# Mutating an antibody Fv against the DUF4142 domain-containing protein of Mucilaginibacter corticis

Target sequence: MTVLPAGLDAEHQAKSDSLSKLSGSAFDKAYVAAMVEGHQKTLALMQSEASGGKDADLKAFATKTAPVVQHHLEEIQKIQTNLK

Starting Fv, numbered sequentially along each chain: VH: EVQLLESGPELVRLGASVKVSCKASGYSFTKDIMYWVKQSHGKSLEWIGYIFVEDDLTSYNQKFKGKATLTVDKSSSTAFMHLNSLTSEDSAVYYCARTDIGSEYAIGMAYWGQGTSVTVSS VL: DIVMTQAAPSVPVTPGESVSISCRSSKSVVDFFGITELYWFLQRPGQSPQLLIYRASNRASGVPDRFSGSGSGTAFTLRISKVEAEDVGVYYCMQDLLMRPTFGGGTKLDVK

Here is the predicted structure of the unmutated complex.
């Protein structure tokens, strides 16, 4: 049972590990595609805040967190490739 | 090689001001976040604030608002902390510490300066 | 503010033995993205703090594998296997949730 992408901004490494065990079913492929899209959107927002943000604390958080989100995205993309 | 070189020890009088410097080398200074930390003798560490080098945005621990002011000089890759209206409670070692943004995981307080001892005399 | 508590102010150890140092936070230090913002530092006598462990369990560059971090939520442990004489110093935990860091009071490792 996988967690659907509601609240994608809260996702972390444990979900990435669980996804690596998914089969190649149509549901699994759709779920992984949704996770990739969600992480891409989150990463873009964080990179925008890190480069142009005006609130120091939010900018600092985005700057520190974006690389972790990038790493999660790369792991999920590897899983997506393996499902094809 | 990443290095943070702080200015030398300061002996200052009650009510005076002091400015501590932290010169960075061995990495790209541009999107760096520089933290400042206080350590009173025999005590734990206290976060003072941080500054974004790129655009001078600052954030302070409420305890140090009005006491500390953080600035940077990008041309010399140097961060500064100014302490005003010194009291004996300001006697401490002050560290600068930076975020390792170049690493895969953007690690806060990854590298520390050697510390600047500030002694406030009566 | 999140209070970080290291209940043991010092721990004696003999070289070659293993030791664990505990740290507790007054609130969870896991952020909205599920990232645990818990850090461990060593301050050797006369030196500045050195980062050992970031985000609960990751060793910083150049840190020997005898150092390991574990824990979740509000309770954290730094384990040092096969302690060496150079490991003497004060160990601090720190949380950096929401970019408002606070430090524990420190635990001195007294290597005999």
């Amino acid at each position: 049972m996988t967690v659907l992408p509601a609240g994608l901004d809260a996702e972390h490494q444990a979900k990435s590990d669980s996804l690596s065990k998914l089969s190649g079913s149509a549901f699994d492929k759709a779920y992984v595609a949704a996770m990739v899209e969600g992480h891409q959107k989150t990463l873009a927002l964080m990179q925008s805040e890190a480069s142009g943000g005006k609130d120091a604390d939010l900018k600092a958080f985005a700057t520190k967190t974006a690389p972790v989100v990038q790493h999660h995205l790369e792991e999920i993309q590897k899983i997506q490739t393996n499902l094809k | 090689e990443v290095q943070l070189l702080e200015s030398g020890p300061e002996l200052v009088r009650l009510g005076a001001s002091v400015k501590v410097s932290c010169k960075a080398s061995g990495y790209s200074f541009t999107k760096d976040i520089m933290y400042w930390v206080k350590q009173s003798h025999g005590k734990s560490l206290e976060w003072i604030g941080y500054i974004f080098v790129e655009d001078d945005l600052t954030s302070y621990n409420q305890k140090f608002k009005g006491k500390a002011t953080l600035t940077v000089d990008k041309s010399s890759s140097t961060a500064f902390m100014h302490l005003n209206s010194l009291t004996s409670e300001d006697s401490a070692v002050y560290y600068c510490a930076r975020t390792d943004i170049g690493s895969e995981y953007a690690i806060g307080m990854a590298y520390w300066g050697q510390g600047t001892s500030v002694t406030v005399s009566s | 503010d999140i209070v970080m508590t290291q209940a043991a102010p010092s721990v004696p150890v003999t070289p070659g033995e293993s030791v664990s140092i505990s740290c507790r936070s007054s609130k969870s230090v896991v952020d909205f993205f599920g990232i645990t913002e818990l850090y461990w530092f060593l301050q050797r006598p006369g030196q500045s703090p050195q980062l050992l462990i970031y985000r609960a369990s990751n060793r910083a560059s150049g840190v020997p594998d005898r150092f390991s971090g574990s824990g979740s939520g509000t309770a954290f442990t730094l384990r040092i296997s096969k302690v060496e004489a150079e490991d003497v110093g004060v160990y601090y935990c720190m949380q950096d949730l929401l970019m408002r860091p606070t430090f524990g009071g420190g635990t001195k490792l007294d290597v005999k």

All structures and binding changes here were predicted by computation, not measured.

## 1. H:L57->E, H:S59->L, H:Y105->H and H:G108->D

H: and L: mark the binder's heavy and light chains; unprefixed residues are the target's. In the starting baseline, H:L57 lay against K54 and A56, H:S59 hydrogen-bonded to D57, H:Y105 hydrogen-bonded to H71, and H:G108 grazed K64.

The mutant was predicted to underperform the baseline. It could not be placed reliably on the target, and no single mutation could be blamed.

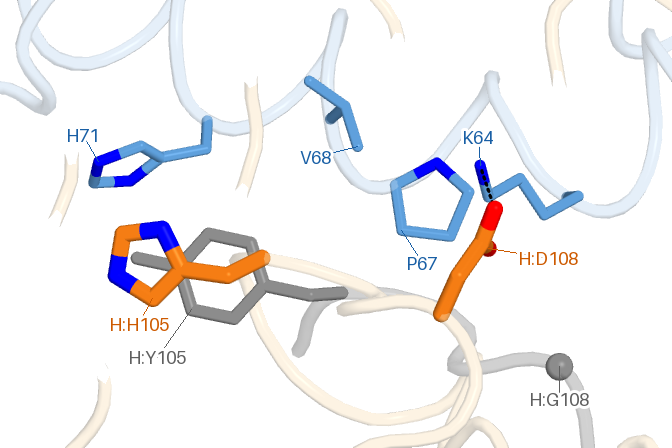
H:Y105->H and H:G108->D near K64, P67, V68 and H71, with old side chains gray, new ones orange and target residues blue. Throughout, dashed lines are the polar contacts of just the one model drawn; only those that persist from model to model count as bonds in the text.

## 2. H:Y50->R, H:D55->W, H:Y105->T and L:F33->H

H:Y50 hydrogen-bonded to D57 and the A56 backbone, H:D55 formed a salt bridge with K59, and H:Y105 met H71. L:F33 covered a patch including T42, M46 and F61.

Predicted binding decreased. No dependable pose emerged, but several polar bonds and a hydrophobic contact may have been disturbed together.

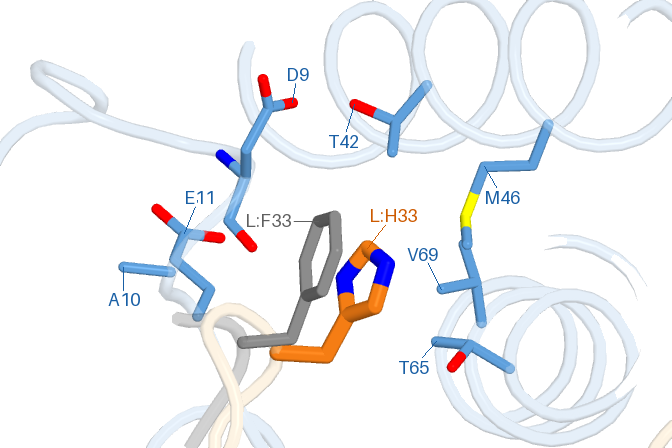
L:F33->H, overlaid on the earlier pose, near T42, M46 and T65.

## 3. H:I33->T, H:D55->Y, H:T58->L and L:D96->W

H:I33 touched A60 and T63, and H:T58 skimmed A56. H:D55 and L:D96 paired with K59 and K64, respectively.

The computed effect was unfavorable. The binding geometry was uncertain, though removing the acidic partners of two lysines was a plausible cost.

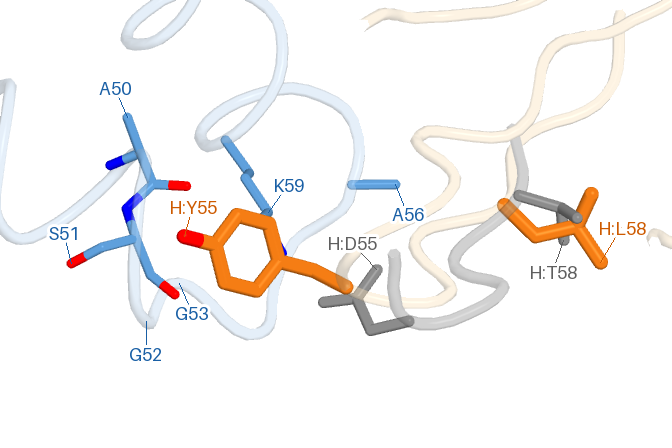
H:D55->Y and H:T58->L, overlaid on the earlier pose, near A56 and K59.

## 4. H:F52->M and L:D96->E

H:F52, in CDR-H2, rested on K59 and A60, while L:D96, in CDR-L3, paired with K64.

Predicted binding paralleled the baseline, which was retained. Both replacements kept those contacts, although H:I33 and H:Y50 lost some packing. Conserving hydrophobicity at one site and charge at the other probably sufficed.

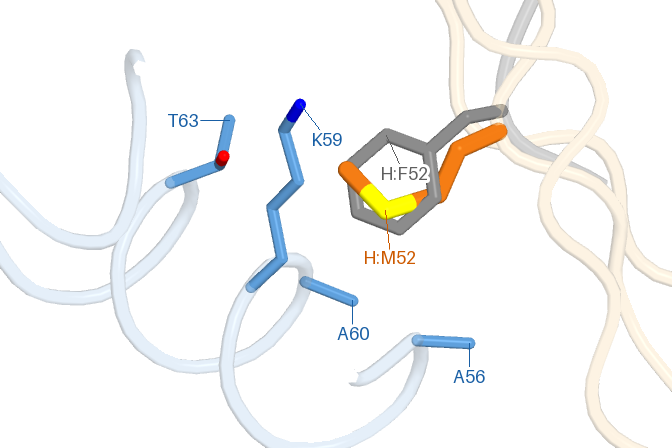
H:F52->M near A56, K59, A60 and T63.

## 5. H:F52->L

The aromatic ring over K59 and A60 gave way to a smaller, branched side chain.

Predicted binding increased, and this mutant became the baseline. Leucine kept both contacts and added A56, which H:Y50 released. H:D55 also gained packing against K59, and H:E104 against H71. Since phenylalanine and methionine are also hydrophobic, leucine's advantage probably lay in its shape.

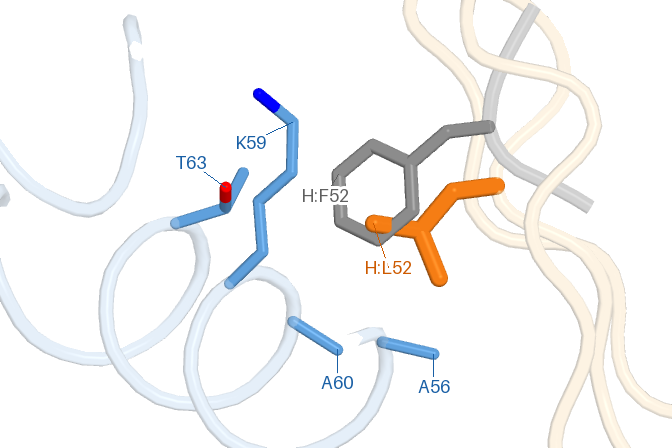
H:F52->L near A56, K59, A60 and T63.

## 6. H:E104->K and L:I35->Y

H:E104, in CDR-H3, hydrogen-bonded to H71 and sat near the similarly charged E74. L:I35, in CDR-L1, touched V68.

The pair was predicted to be unfavorable. Tyrosine reached T65, V68 and H72, hydrogen-bonding to the last, but lysine only brushed the target and the binder shifted. Losing the H71 bond, or the shift itself, may have outweighed the gains.

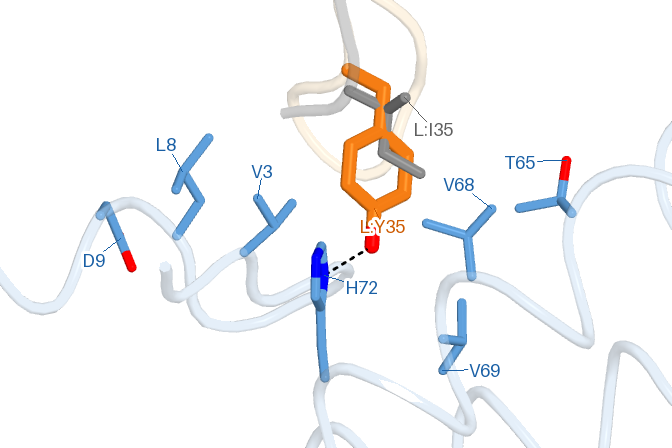
L:I35->Y near T65, V68, V69 and H72.

## 7. H:E104->K, L:F33->M, L:L97->H and L:M99->A

H:E104 held H71 near E74, and L:F33 contacted L4, T42, M46, F61 and T65. In CDR-L3, L:M99 touched A60, F61 and K64, while L:L97 had no consistent partner.

The mutant was predicted to outperform the baseline and replaced it. In a shifted pose, L:M33 met T42 and V69, L:F32 picked up F61, and L:A99 kept A60 and F61. H:K104 merely grazed P67. Relieving repulsion with E74 may have helped, but the same mutation had appeared in losing mutant 6, so credit belonged to the combination.

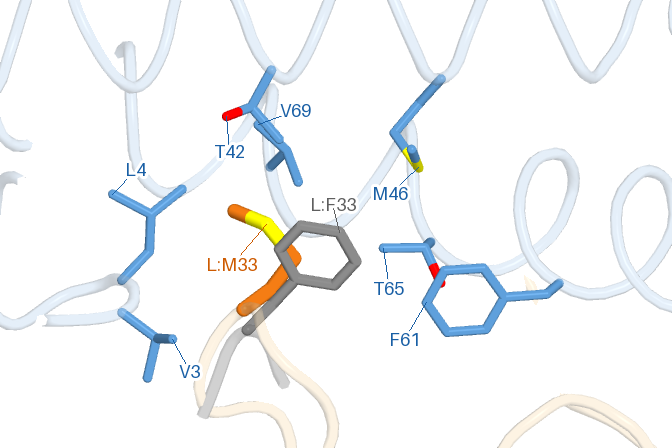
L:F33->M near T42, M46, F61 and V69.

## 8. H:D56->G

H:D56, in CDR-H2, made no lasting target contact.

Predicted binding was essentially unchanged, and the baseline stayed. Glycine did not engage the target either, and although some packing changed elsewhere, this side chain appeared dispensable.

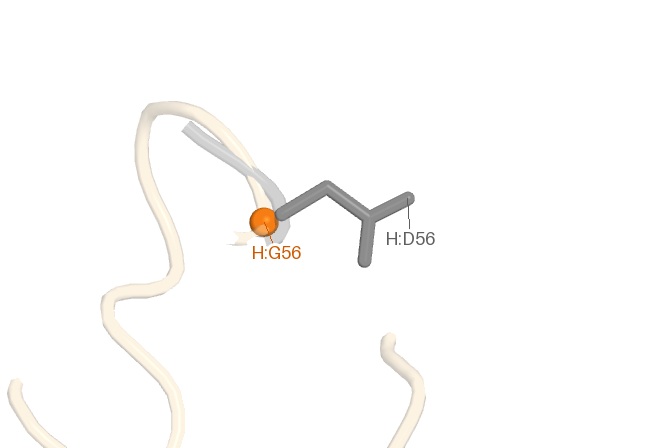
H:D56->G, with no target residue near enough to draw.

## 9. H:Y50->L

H:Y50, in CDR-H2, lay against A56 and A60 and hydrogen-bonded to D57.

The modelled effect was unfavorable. Leucine kept only A60, and L:R55 lost its contacts with V68 and the K64 backbone. Tyrosine probably suited this site because its ring covered the alanines while its hydroxyl reached the aspartate.

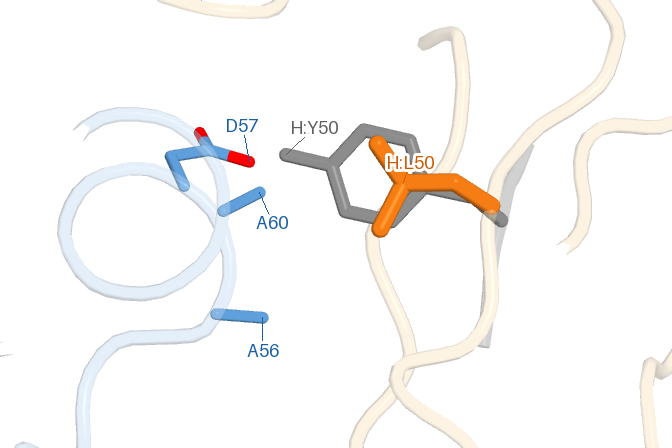
H:Y50->L near A56, D57 and A60.

## 10. H:E54->D and L:I35->Y

H:E54, in CDR-H2, had no regular target partner, while L:I35 touched V68.

Predicted binding fell short of the baseline. Tyrosine again made broad contacts and hydrogen-bonded to H72, but the binder moved and L:R55 lost K64 and V68. Accommodating the larger ring may have carried a cost, although H:E54->D could also have contributed.

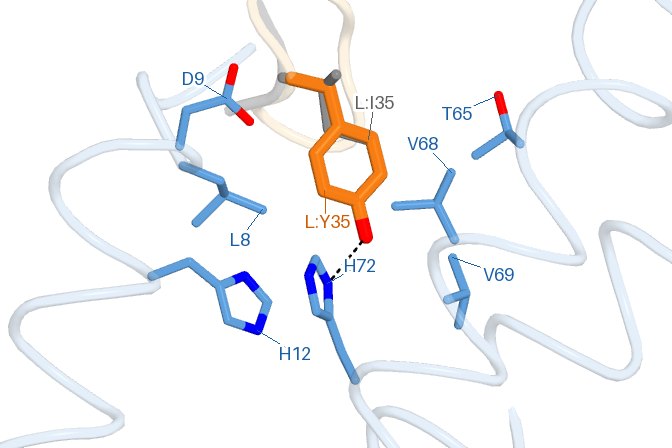
L:I35->Y near L8, T65, V68 and H72, with the old binder overlaid on the new pose.

## 11. L:A99->M

This reversal restored methionine where alanine touched A60 and F61.

The predicted change in binding was negligible, so alanine stayed. Methionine regained K64, but H:Y35 and L:R55 lost hydrogen bonds to that residue, perhaps an even trade. L:M99->A alone therefore seemed unlikely to explain mutant 7.

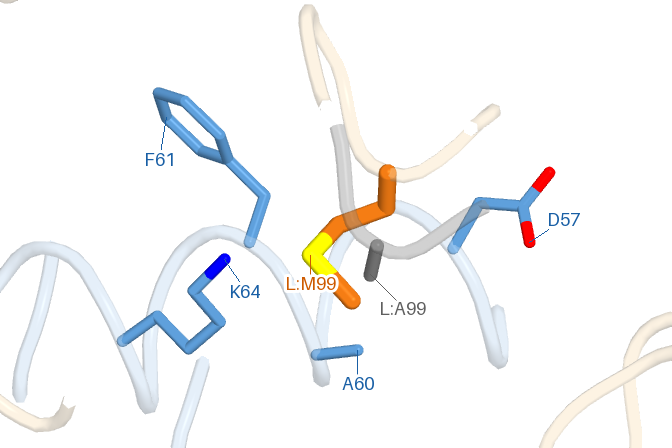
L:A99->M near D57, A60, F61 and K64.

## 12. H:S59->A, L:F32->M, L:R55->F and L:L98->R

H:S59 hydrogen-bonded to D57, L:F32 and L:L98 both touched F61, and L:R55 held V68 and the K64 backbone.

The computed effect was strongly unfavorable. No reliable pose was found. Removing hydrogen-bonding groups while placing a charge beside hydrophobic F61 was a possible cause.

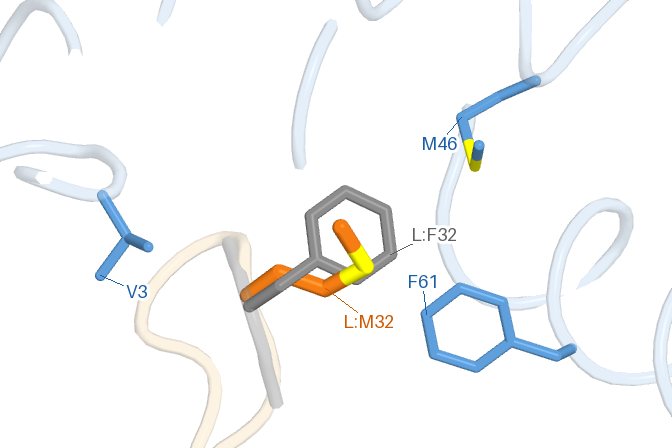
L:F32->M, overlaid on the earlier pose, near V3, M46 and F61.

## 13. H:L57->R and L:D96->Y

H:L57 rested against A56 and K59, and L:D96 formed its salt bridge with K64.

The mutant was predicted to underperform the baseline by a wide margin. Its placement was uncertain, but adding positive charge near K59 while removing the acid at K64 plausibly clashed with this lysine-bearing helix.

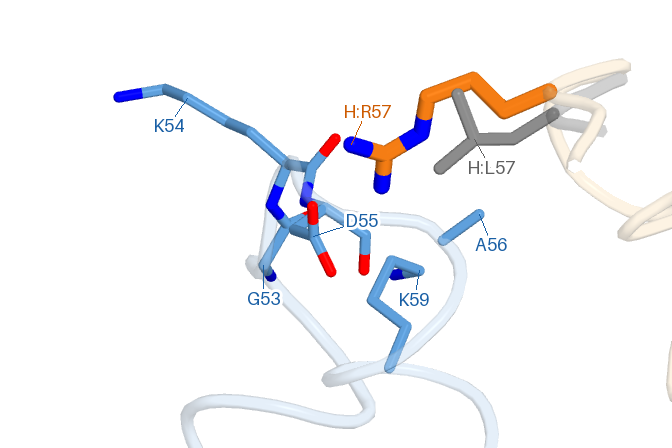
H:L57->R, overlaid on the earlier pose, near K54, A56 and K59.

## 14. H:L52->S, H:T99->E, L:M33->Q and L:R55->Y

H:L52 covered A56, K59 and A60, and H:T99 touched K64. L:M33 met T42 and V69, while L:R55 held K64 and V68.

Predicted binding decreased sharply. The complex could not be modelled with confidence; making two hydrophobic contact residues polar may have been part of the cost.

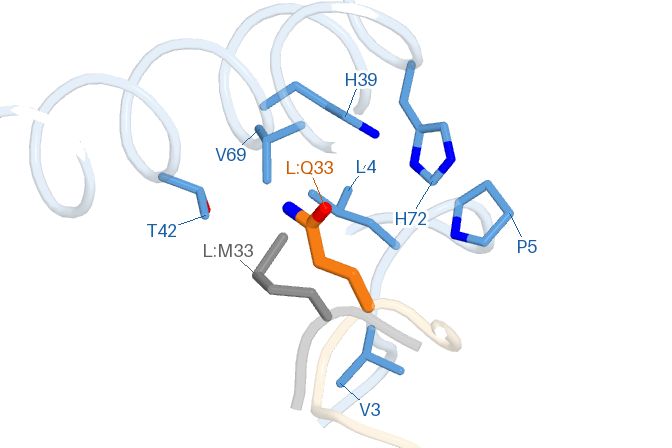
L:M33->Q, overlaid on the earlier pose, near T42 and V69.

## 15. L:A56->V and L:P101->L

Neither L:A56, in CDR-L2, nor L:P101, in CDR-L3, consistently touched the target.

The pair was predicted to be favorable and joined the baseline. Neither new residue made a stable contact, and L:A99 and L:R100 lost some packing. The contacts did not explain the gain.

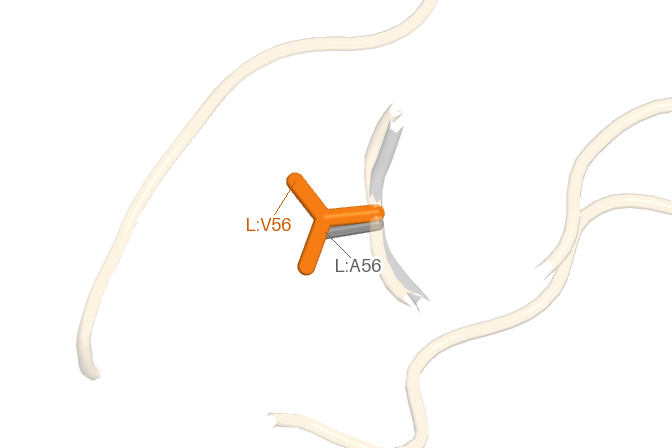
L:A56->V, with no target residue near enough to draw.

## 16. H:D32->N and L:I35->Y

H:D32, in CDR-H1, had no persistent partner, and L:I35 still touched V68.

The mutant was predicted to outperform the baseline and was kept. Tyrosine covered T65, V68, V69 and H72, hydrogen-bonding to H72. H:K104 gained a salt bridge with E74, while H:Y105 released H71. Unlike in mutants 6 and 10, the pose held, suggesting that this background accommodated the ring better, though the part played by H:D32->N was not separated.

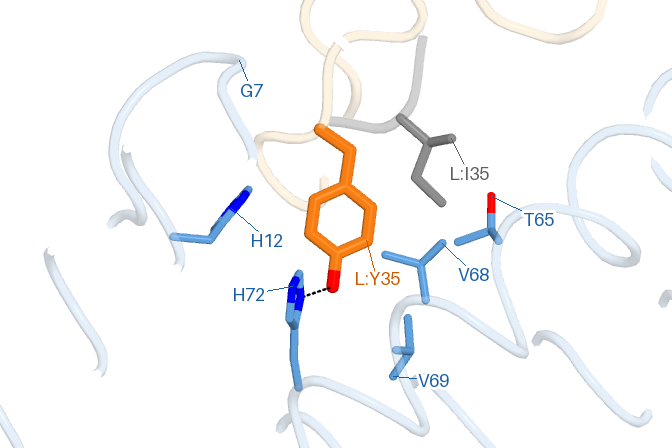
L:I35->Y near T65, V68, V69 and H72.

## What the predictions favored

Mutant 16 was the best design, with far better predicted binding than the start. It carried H:D32->N, H:F52->L, H:E104->K, L:F33->M, L:I35->Y, L:A56->V, L:L97->H, L:M99->A and L:P101->L.

Final sequence: VH: EVQLLESGPELVRLGASVKVSCKASGYSFTKNIMYWVKQSHGKSLEWIGYILVEDDLTSYNQKFKGKATLTVDKSSSTAFMHLNSLTSEDSAVYYCARTDIGSKYAIGMAYWGQGTSVTVSS VL: DIVMTQAAPSVPVTPGESVSISCRSSKSVVDFMGYTELYWFLQRPGQSPQLLIYRVSNRASGVPDRFSGSGSGTAFTLRISKVEAEDVGVYYCMQDHLARLTFGGGTKLDVK

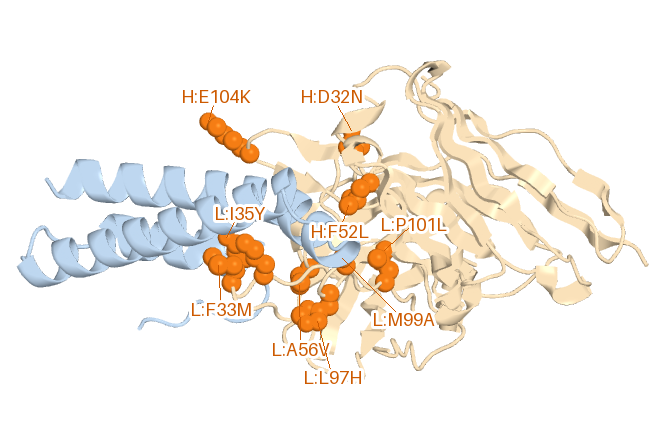
The final complex, with the target pale blue, the binder pale orange and mutated side chains as orange spheres.

The favored designs matched the target's charges, with acids at H:55 and L:96 facing K59 and K64, and H:Y50, H:S59 and L:R100 around D57. They also set hydrophobic side chains against the same helix: H:L52 over A56 and A60, and L:F32 and L:L98 against F61. Single mutations supported leucine at H:52 and tyrosine at H:50 most directly. Tyrosine at L:35 facing H72 and lysine at H:104 facing E74 were favored only in certain combinations, while L:99 accepted alanine or methionine.

The predictions argued against removing hydrogen bonds to D57. On the less specific evidence of combined mutations, they also disfavored replacing the lysine-binding acids with aromatics, or putting polar or charged side chains at the hydrophobic contacts H:52, H:57, L:33 and L:98.